A minibinder against MioC

The target was the MioC protein from Alphaproteobacteria.

Target sequence: MERLDMAAFVATMTGQAELLAEDLADKFKEACDLGLILLEEAEPADLAAQKLALIVSSTYGVGEVPEPTKPVYARIKHERPDLSGLIYGVISLGDSTYHNTFARGGQLWDDLFAKCGAWRVGDILKLDATVPEDSLNLASTWFETWLEAARAQLEAPASAGGVEVSAGGR

Starting binder sequence: SEEERRERRERLINIILGYNVDIRELYEEAFGTPPDPDDDDEEILEKATDEELREIAYAFMREIYSQ

Predicted complex (target, then binder):
């Protein structure tokens, strides 16, 4: 299997999502080249340049994207870059005691990417940010399966593009 | 790259320092021993290996949850 080139779009307040993305990049370096891009520093063109990405986002307050990323979130929402060539996955961090808004940060990025034409492979992984040391093990199990599904989607014939390929379904 | 790793490390250090948390307490939580009494907060974090800083960062993140 050839190494996949992909981006990790990171949205973080405390650095937890960044640390997790870095750990995944190191752990899976034989399977993929996961290049981190902080969403707070990203341009819409940076998103449009990618064919395969992983969103790793924390959640702010009662279910918002991390505060530093709000200007970019608003800019993408306004500009609507064409992301129809992008498939992606989502890892979203939150505090499980927030019953109605748990880990909504990544869901907001998911909604936005989808409105721009991107296609999510698999389910959104939601992780409890209050136990950060467990996150790598949980994310690693999920990411291994997700990479398999993403690779299958990339190898599918063009006429089948956009069809949901289950590592957890949509 | 090594430059990107260094930048991410420095960013993490600056985030922790910016929250005005008790760095000595975080260190002790992570490792079970107090840090060098001669080091200030910045020195404690700057002297840590990448692996040690990660453990301090986990203690920090547990104290100040992100949602």
């Amino acid at each position: 299997m050839e190494r996949l080139d992909m981006a990790a779009f990171v949205a973080t307040m405390t650095g937890q999502a960044e640390l997790l993305a870095e750990d995944l990049a190191d752990k899976f370096k034989e399977a993929c080249d996961l290049g981190l891009i902080l969403l707070e520093e990203a341009e819409p063109a940076d998103l449009a340049a990618q064919k395969l990405a992983l969103i790793v986002s924390s959640t702010y307050g009662v279910g918002e994207v991390p505060e530093p990323t709000k200007p970019v979130y608003a800019r993408i929402k306004h500009e609507r870059p064409d992301l129809s060539g992008l498939i992606y996955g989502v890892i979203s961090l939150g505090d499980s005691t927030y019953h109605n808004t748990f880990a909504r940060g990544g869901q907001l990025w998911d909604d936005l990417f989808a409105k721009c034409g991107a296609w999510r492979v698999g389910d959104i992984l939601k992780l409890d940010a209050t136990v950060p040391e467990d996150s790598l093990n949980l994310a690693s199990t999920w990411f291994e399966t997700w990479l398999e599904a993403a690779r299958a989607q990339l190898e599918a014939p063009a006429s089948a593009g956009g069809v949901e390929v289950s590592a957890g379904g949509r | 790259s090594e430059e990107e790793r260094r930048e991410r490390r420095e960013r993490l250090i600056n985030i922790i320092l910016g929250y005005n948390v008790d760095i000595r307490e975080l260190y002790e939580e992570a490792f079970g021993t107090p840090p060098d009494p001669d080091d200030d907060d910045e020195e404690i974090l700057e002297k840590a290996t990448d692996e040690e800083l990660r453990e301090i960062a986990y203690a920090f993140m547990r104290e100040i949850y992100s949602q």

All structures and binding outcomes described here came from computation, and none was measured in an experiment.

Variant 1. The binder bearing p.Ile15Thr was predicted to hold the target less well than the running best, then the starting design. Ile15, in binder helix 1, had rested against target Thr14, in a loop. With the smaller, polar threonine, no reliable bound arrangement emerged, suggesting that this spot needed nonpolar bulk. The edit was dropped.

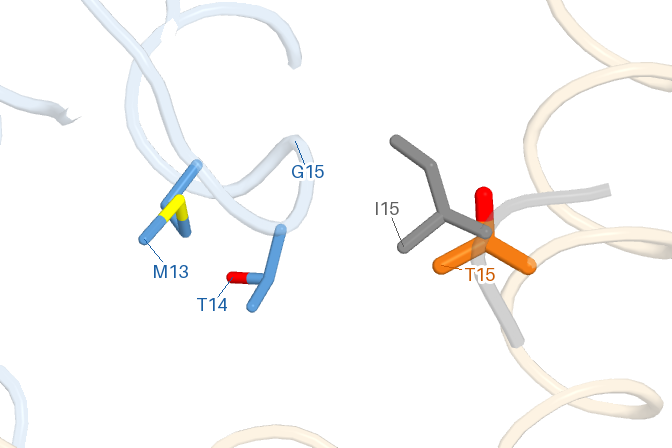
The p.Ile15Thr edit near target Met13, Thr14 and Gly15, with the old side chain gray, the new one orange and target residues blue. Only one of the repeated predictions is pictured each time, with dashes for its possible hydrogen bonds; a bond that most other predictions lack is treated as absent in the text.

Variant 2. With p.Tyr58Phe and p.Ile64Leu, the binder was expected to bind worse. In binder helix 4, Tyr58 had packed against target Leu19, Pro132 and Glu133, and Ile64 against target Thr14. One edit removed a hydroxyl and the other moved a side-chain branch. The complex could not be modelled with confidence, and neither edit could be singled out or was kept.

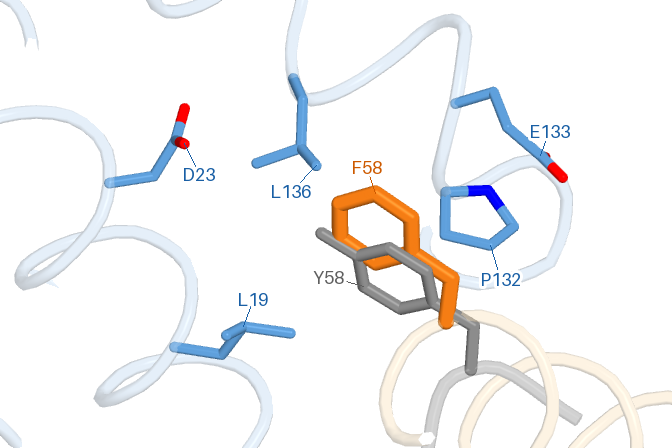
The p.Tyr58Phe edit near target Leu19, Asp23, Pro132 and Glu133.

Variant 3. For predicted binding, p.Leu12Glu was detrimental. Leu12, in binder helix 1, had only grazed target Thr14, and the variant had no dependable placement on the target. Glutamate may have been repelled by the acidic target surface, or may have disturbed the binder's own packing. Leucine was retained.

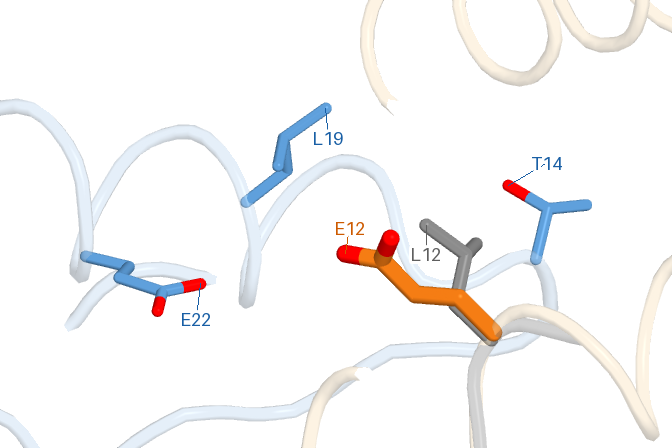
The p.Leu12Glu edit, superposed on the earlier pose, near target Thr14, Leu19 and Glu22.

Variant 4. With p.Met61Phe and p.Arg62Lys, both in binder helix 4, modelled binding was far better. Met61 had touched target Gly15 and Gln16, whereas Phe61 also reached Thr14, Leu19 and Pro132. Lys62, like the arginine before it, packed against target Pro132 and formed a salt bridge with Glu133. The wider coverage by the rigid aromatic ring was a plausible explanation, although the edits were not tested apart. Both entered the running best.

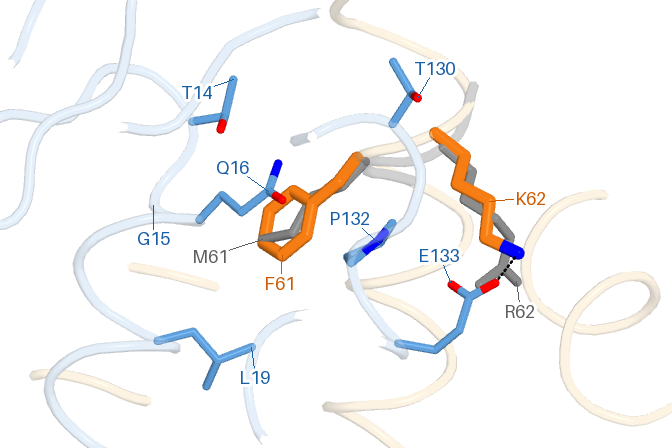
The p.Met61Phe and p.Arg62Lys edits near target Thr14, Gly15, Gln16, Leu19, Pro132 and Glu133.

Variant 5. In the variant with p.Arg5Lys and p.Arg54Lys, predicted recognition of the target was better. In binder helix 1, Arg5 had merely brushed target Glu22, while Lys5 formed a salt bridge with Asp26. In helix 4, Lys54 kept the arginine's bridge to target Asp23 and added packing against Leu19. Since charge was unchanged, the shorter lysines perhaps fitted this acidic target helix better. The pair was carried forward.

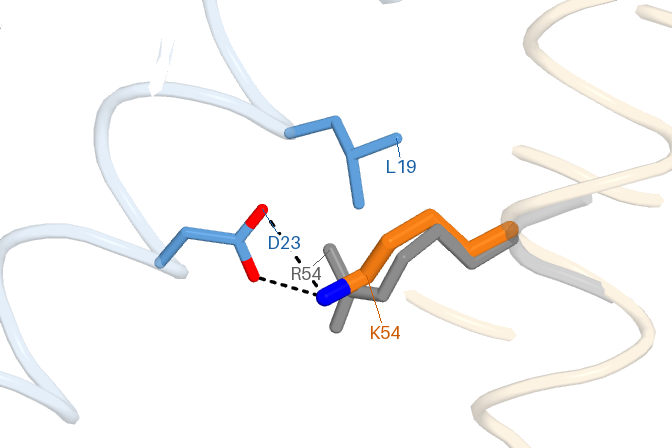
The p.Arg54Lys edit near target Leu19 and Asp23.

Variant 6. Combining p.Lys54Arg and p.Phe61Met gave far lower computed affinity than the running best. Both edits restored starting residues. Binder Arg54 had the same partners as lysine, target Leu19 and Asp23. Met61 still met target Thr14, Gly15 and Gln16 but no longer reached Leu19 or Pro132. This again suggested a role for the ring, without excluding an effect at position 54. Neither reversion was kept.

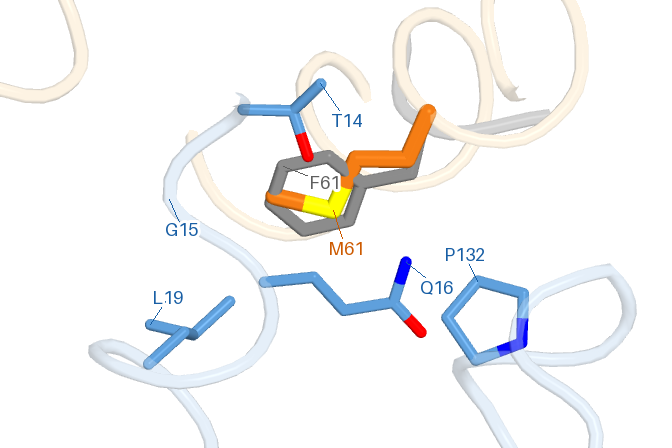
The p.Phe61Met edit near target Thr14, Gly15, Gln16, Leu19 and Pro132.

Variant 7. The binder bearing p.Tyr65Asn was predicted to hold the target about as well as the running best. Tyr65, in binder helix 4, had lain against target loop residues Gly94, Asp95, Ala129 and Thr130. Asn65 still touched the latter two and hydrogen-bonded to target Gln16 and the Ala129 backbone. Elsewhere, binder Lys54 lost target Leu19, and binder Gln67 lost target Thr59 and a backbone hydrogen bond to Thr101. The new bonds may have offset these losses. Tyrosine stayed.

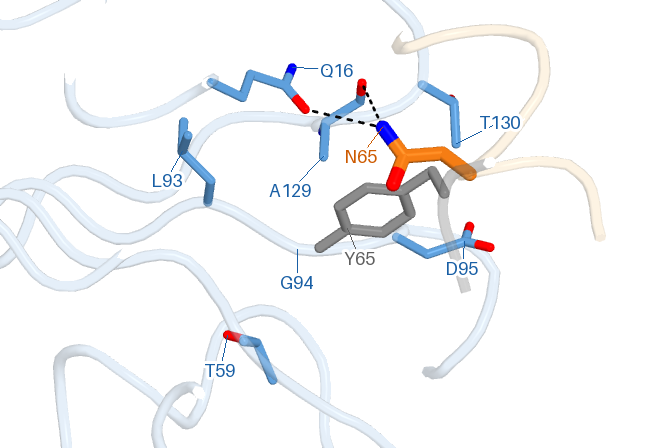
The p.Tyr65Asn edit near target Gln16, Gly94, Asp95, Ala129 and Thr130.

Variant 8. With p.Arg8Asn and p.Tyr58Ile, the binder was expected to bind far worse. Arg8, in binder helix 1, had packed along target Glu18, Glu22 and Leu36 and formed a salt bridge with Glu22. Binder Tyr58 had covered target Pro132 and Glu133. No credible pose was found. Asparagine lacked arginine's reach and charge, and isoleucine lacked a flat ring, so either could have contributed. Both were discarded.

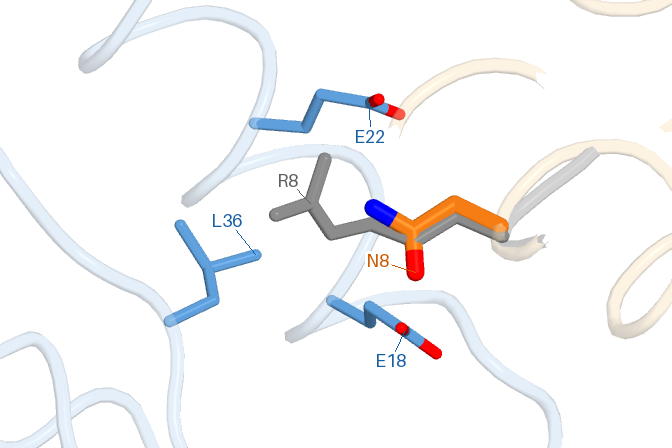
The p.Arg8Asn edit, superposed on the earlier pose, near target Glu18, Glu22 and Leu36.

Variant 9. For predicted binding, p.Arg8Tyr with p.Gln67Leu was strongly detrimental. Binder Tyr8 packed against target Glu18, Leu19 and Glu22 and hydrogen-bonded to the Gly15 backbone, but the Glu22 salt bridge was gone, and binder Glu4 now lay close to that like charge. At the binder's C-terminus, Gln67 had touched target Thr59, Gly94, Asp95 and Tyr98 and hydrogen-bonded to the backbone of Asp95, Thr101 and Ala103. Leu67, whose side chain cannot form such bonds, made no lasting contact. Either loss could have mattered, and the running best stood.

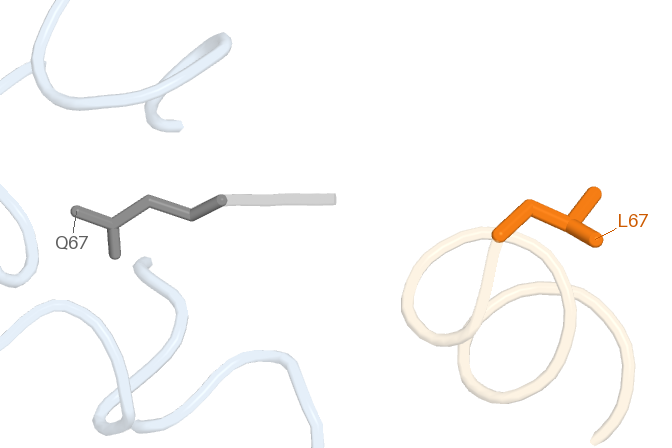
The p.Gln67Leu edit, with the old binder superposed on the new pose and no target residue near enough to draw.

Variant 10. With p.Lys5Asp and p.Tyr58Phe, modelled binding was far poorer. Binder Lys5 had paired with target Asp26, and binder Tyr58 had packed against target Pro132 and Glu133. The variant's position on the target was uncertain. Placing an acid opposite Asp26 could have turned attraction into repulsion, but the second edit prevented a firm attribution. Neither was kept.

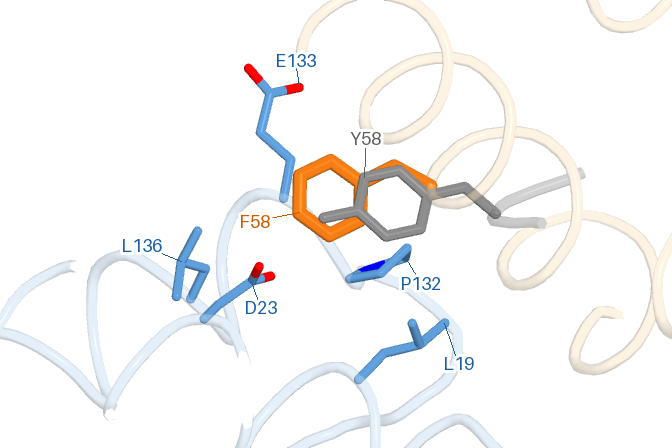
The p.Tyr58Phe edit near target Leu19, Asp23, Pro132, Glu133 and Leu136.

Variant 11. In the variant with p.Arg11Phe and p.Tyr58Phe, predicted recognition was far poorer. Arg11, in binder helix 1, had formed a salt bridge with target Glu18 and packed against Leu38, on a target strand. Phenylalanine could supply nonpolar surface there but no charge. With no trustworthy pose, the fate of the ring at binder position 58 was unknown. Both edits were dropped.

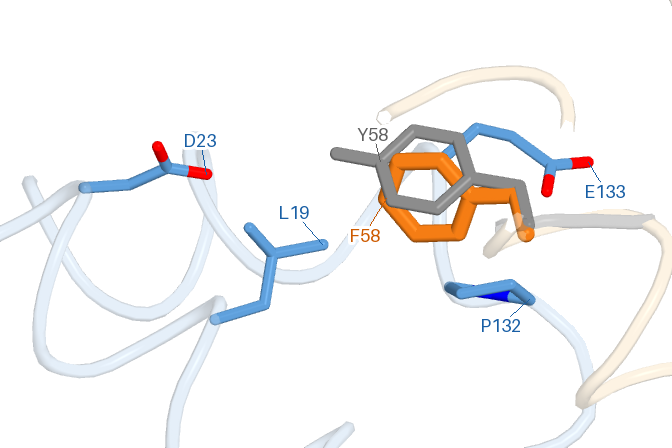
The p.Tyr58Phe edit, superposed on the earlier pose, near target Leu19, Asp23, Pro132 and Glu133.

Variant 12. Alone, p.Tyr58Phe gave computed affinity similar to that of the running best. Binder Phe58 packed against target Pro132 and Glu133 just as tyrosine had, so the hydroxyl appeared dispensable. This pointed to p.Lys5Asp and p.Arg11Phe as the main causes of the losses in variants 10 and 11. It also cast suspicion on p.Ile64Leu in variant 2, although that background differed. Tyr58 was retained.

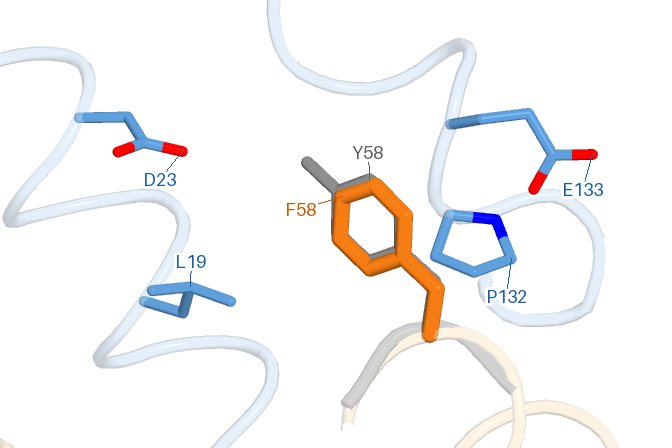
The p.Tyr58Phe edit near target Leu19, Asp23, Pro132 and Glu133.

Variant 13. The binder bearing p.Lys5Ser and p.Phe60Trp was predicted to hold the target far less well than the running best. Serine could not replace the salt bridge from binder Lys5 to target Asp26. Phe60, in binder helix 4, had only skimmed target Thr14, and the larger tryptophan may have crowded that loop or the binder itself. No convincing complex was obtained to distinguish these possibilities, and the pair was discarded.

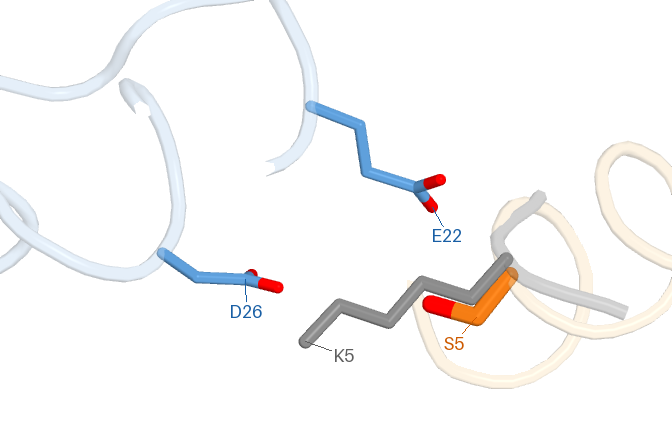
The p.Lys5Ser edit, superposed on the earlier pose, near target Glu22 and Asp26.

Variant 14. With p.Glu63Tyr, the binder was expected to bind better. Neither residue at this position in binder helix 4 made a persistent target contact. Binder Gln67 even lost its packing against target Thr59 and Tyr98 and its backbone hydrogen bond to Thr101. The contacts therefore did not explain the gain, although removing a negative charge may have helped near an acidic target. The variant became the running best.

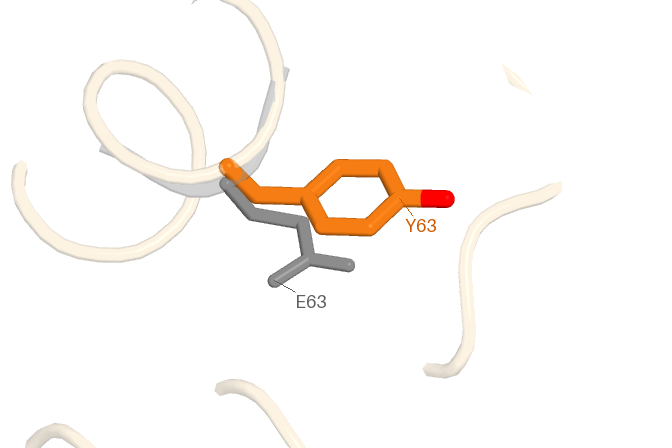
The p.Glu63Tyr edit, with no target residue near enough to draw.

Variant 15. For predicted binding, p.Arg11Ile with p.Tyr65Lys was strongly detrimental. Isoleucine removed the charge with which binder Arg11 had engaged target Glu18. Binder Tyr65 had hydrogen-bonded to the target Thr59 backbone and packed against Tyr60, Asp95, Ala129 and Thr130, loops that a flexible lysine might have fitted poorly. The variant could not be placed reliably, the two effects remained entangled, and neither edit was kept.

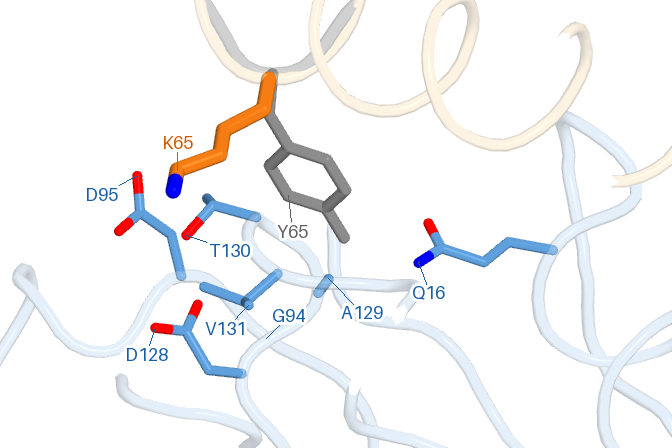
The p.Tyr65Lys edit, superposed on the earlier pose, near target Gln16, Gly94, Asp95, Ala129 and Thr130.

Variant 16. With p.Arg11Glu and p.Ile64Leu, modelled binding was far poorer. Glutamate put a negative charge where binder Arg11 had paired with target Glu18, and leucine reshaped the binder side chain that had rested on target Thr14. No well-defined pose resulted. Repulsion was plausible, but p.Ile64Leu had also accompanied a loss in variant 2. The running best was unchanged.

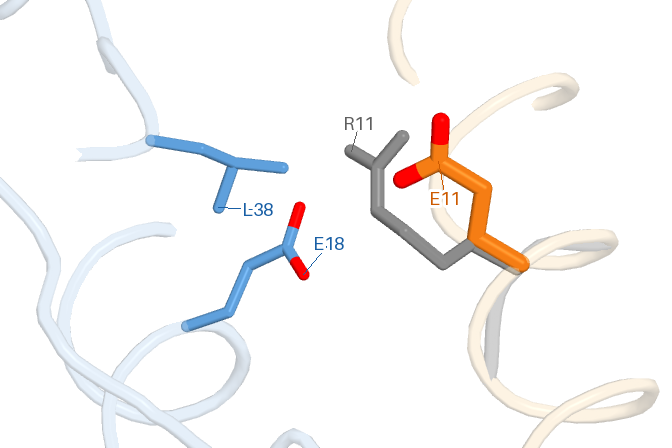
The p.Arg11Glu edit, superposed on the earlier pose, near target Glu18 and Leu38.

Variant 17. In the variant with p.Lys54Asn and p.Ile64Val, predicted recognition was far poorer. Binder Lys54 had packed against target Leu19 and formed a salt bridge with Asp23, roles ill suited to a short, neutral asparagine. Valine shortened the binder side chain facing target Thr14. The bound arrangement was again uncertain, so either edit could have been responsible. Both were dropped.

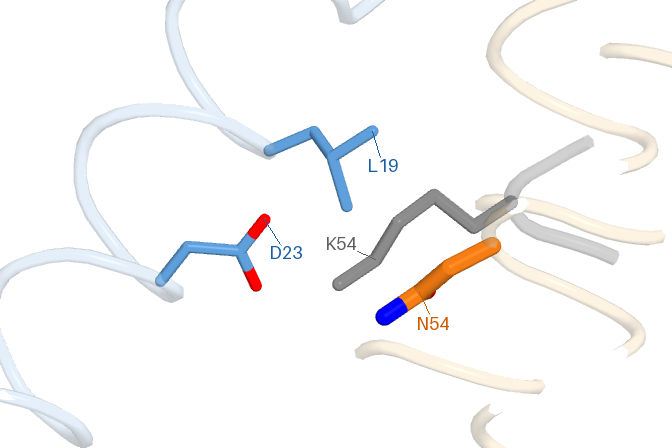
The p.Lys54Asn edit near target Leu19 and Asp23.

The best design overall was variant 14, which carried p.Arg5Lys, p.Arg54Lys, p.Met61Phe, p.Arg62Lys and p.Glu63Tyr. It was predicted to bind far better than the starting design, with a confidently modelled interface.

Final binder sequence: SEEEKRERRERLINIILGYNVDIRELYEEAFGTPPDPDDDDEEILEKATDEELKEIAYAFFKYIYSQ

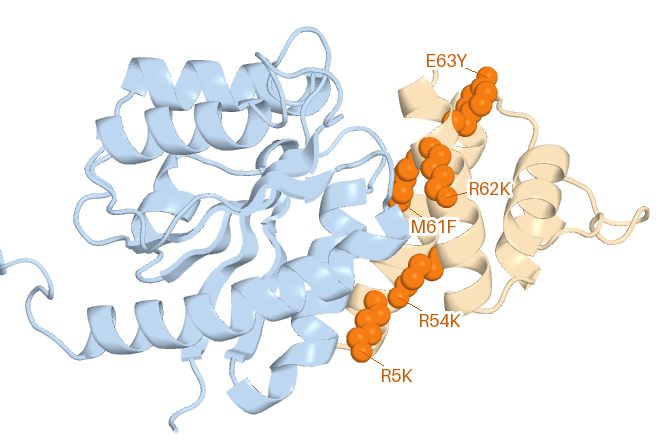
The final complex, with the target pale blue, the binder pale orange and side chains that differ from the start shown as orange spheres.

The predictions favored long, positively charged binder side chains opposite the target's acids: Lys5 at Asp26, Arg8 at Glu22, Arg11 at Glu18, Lys54 at Asp23 and Lys62 at Glu133. Every variant that neutralized or reversed one of these charges was predicted to bind far worse, although each carried a second edit.

They also favored nonpolar packing over the target's Thr14 loop, Leu19 and Pro132. Binder Phe61 spanned this patch, either tyrosine or phenylalanine served at position 58, and Ile15, Phe60 and Ile64 surrounded target Thr14. Binder position 65 accepted tyrosine or asparagine against target Ala129 and Thr130, and tyrosine was preferred to glutamate at position 63, outside the contact surface. The predictions argued against threonine at binder position 15 and glutamate at position 12 and, less certainly, against methionine at position 61 and leucine or valine at position 64.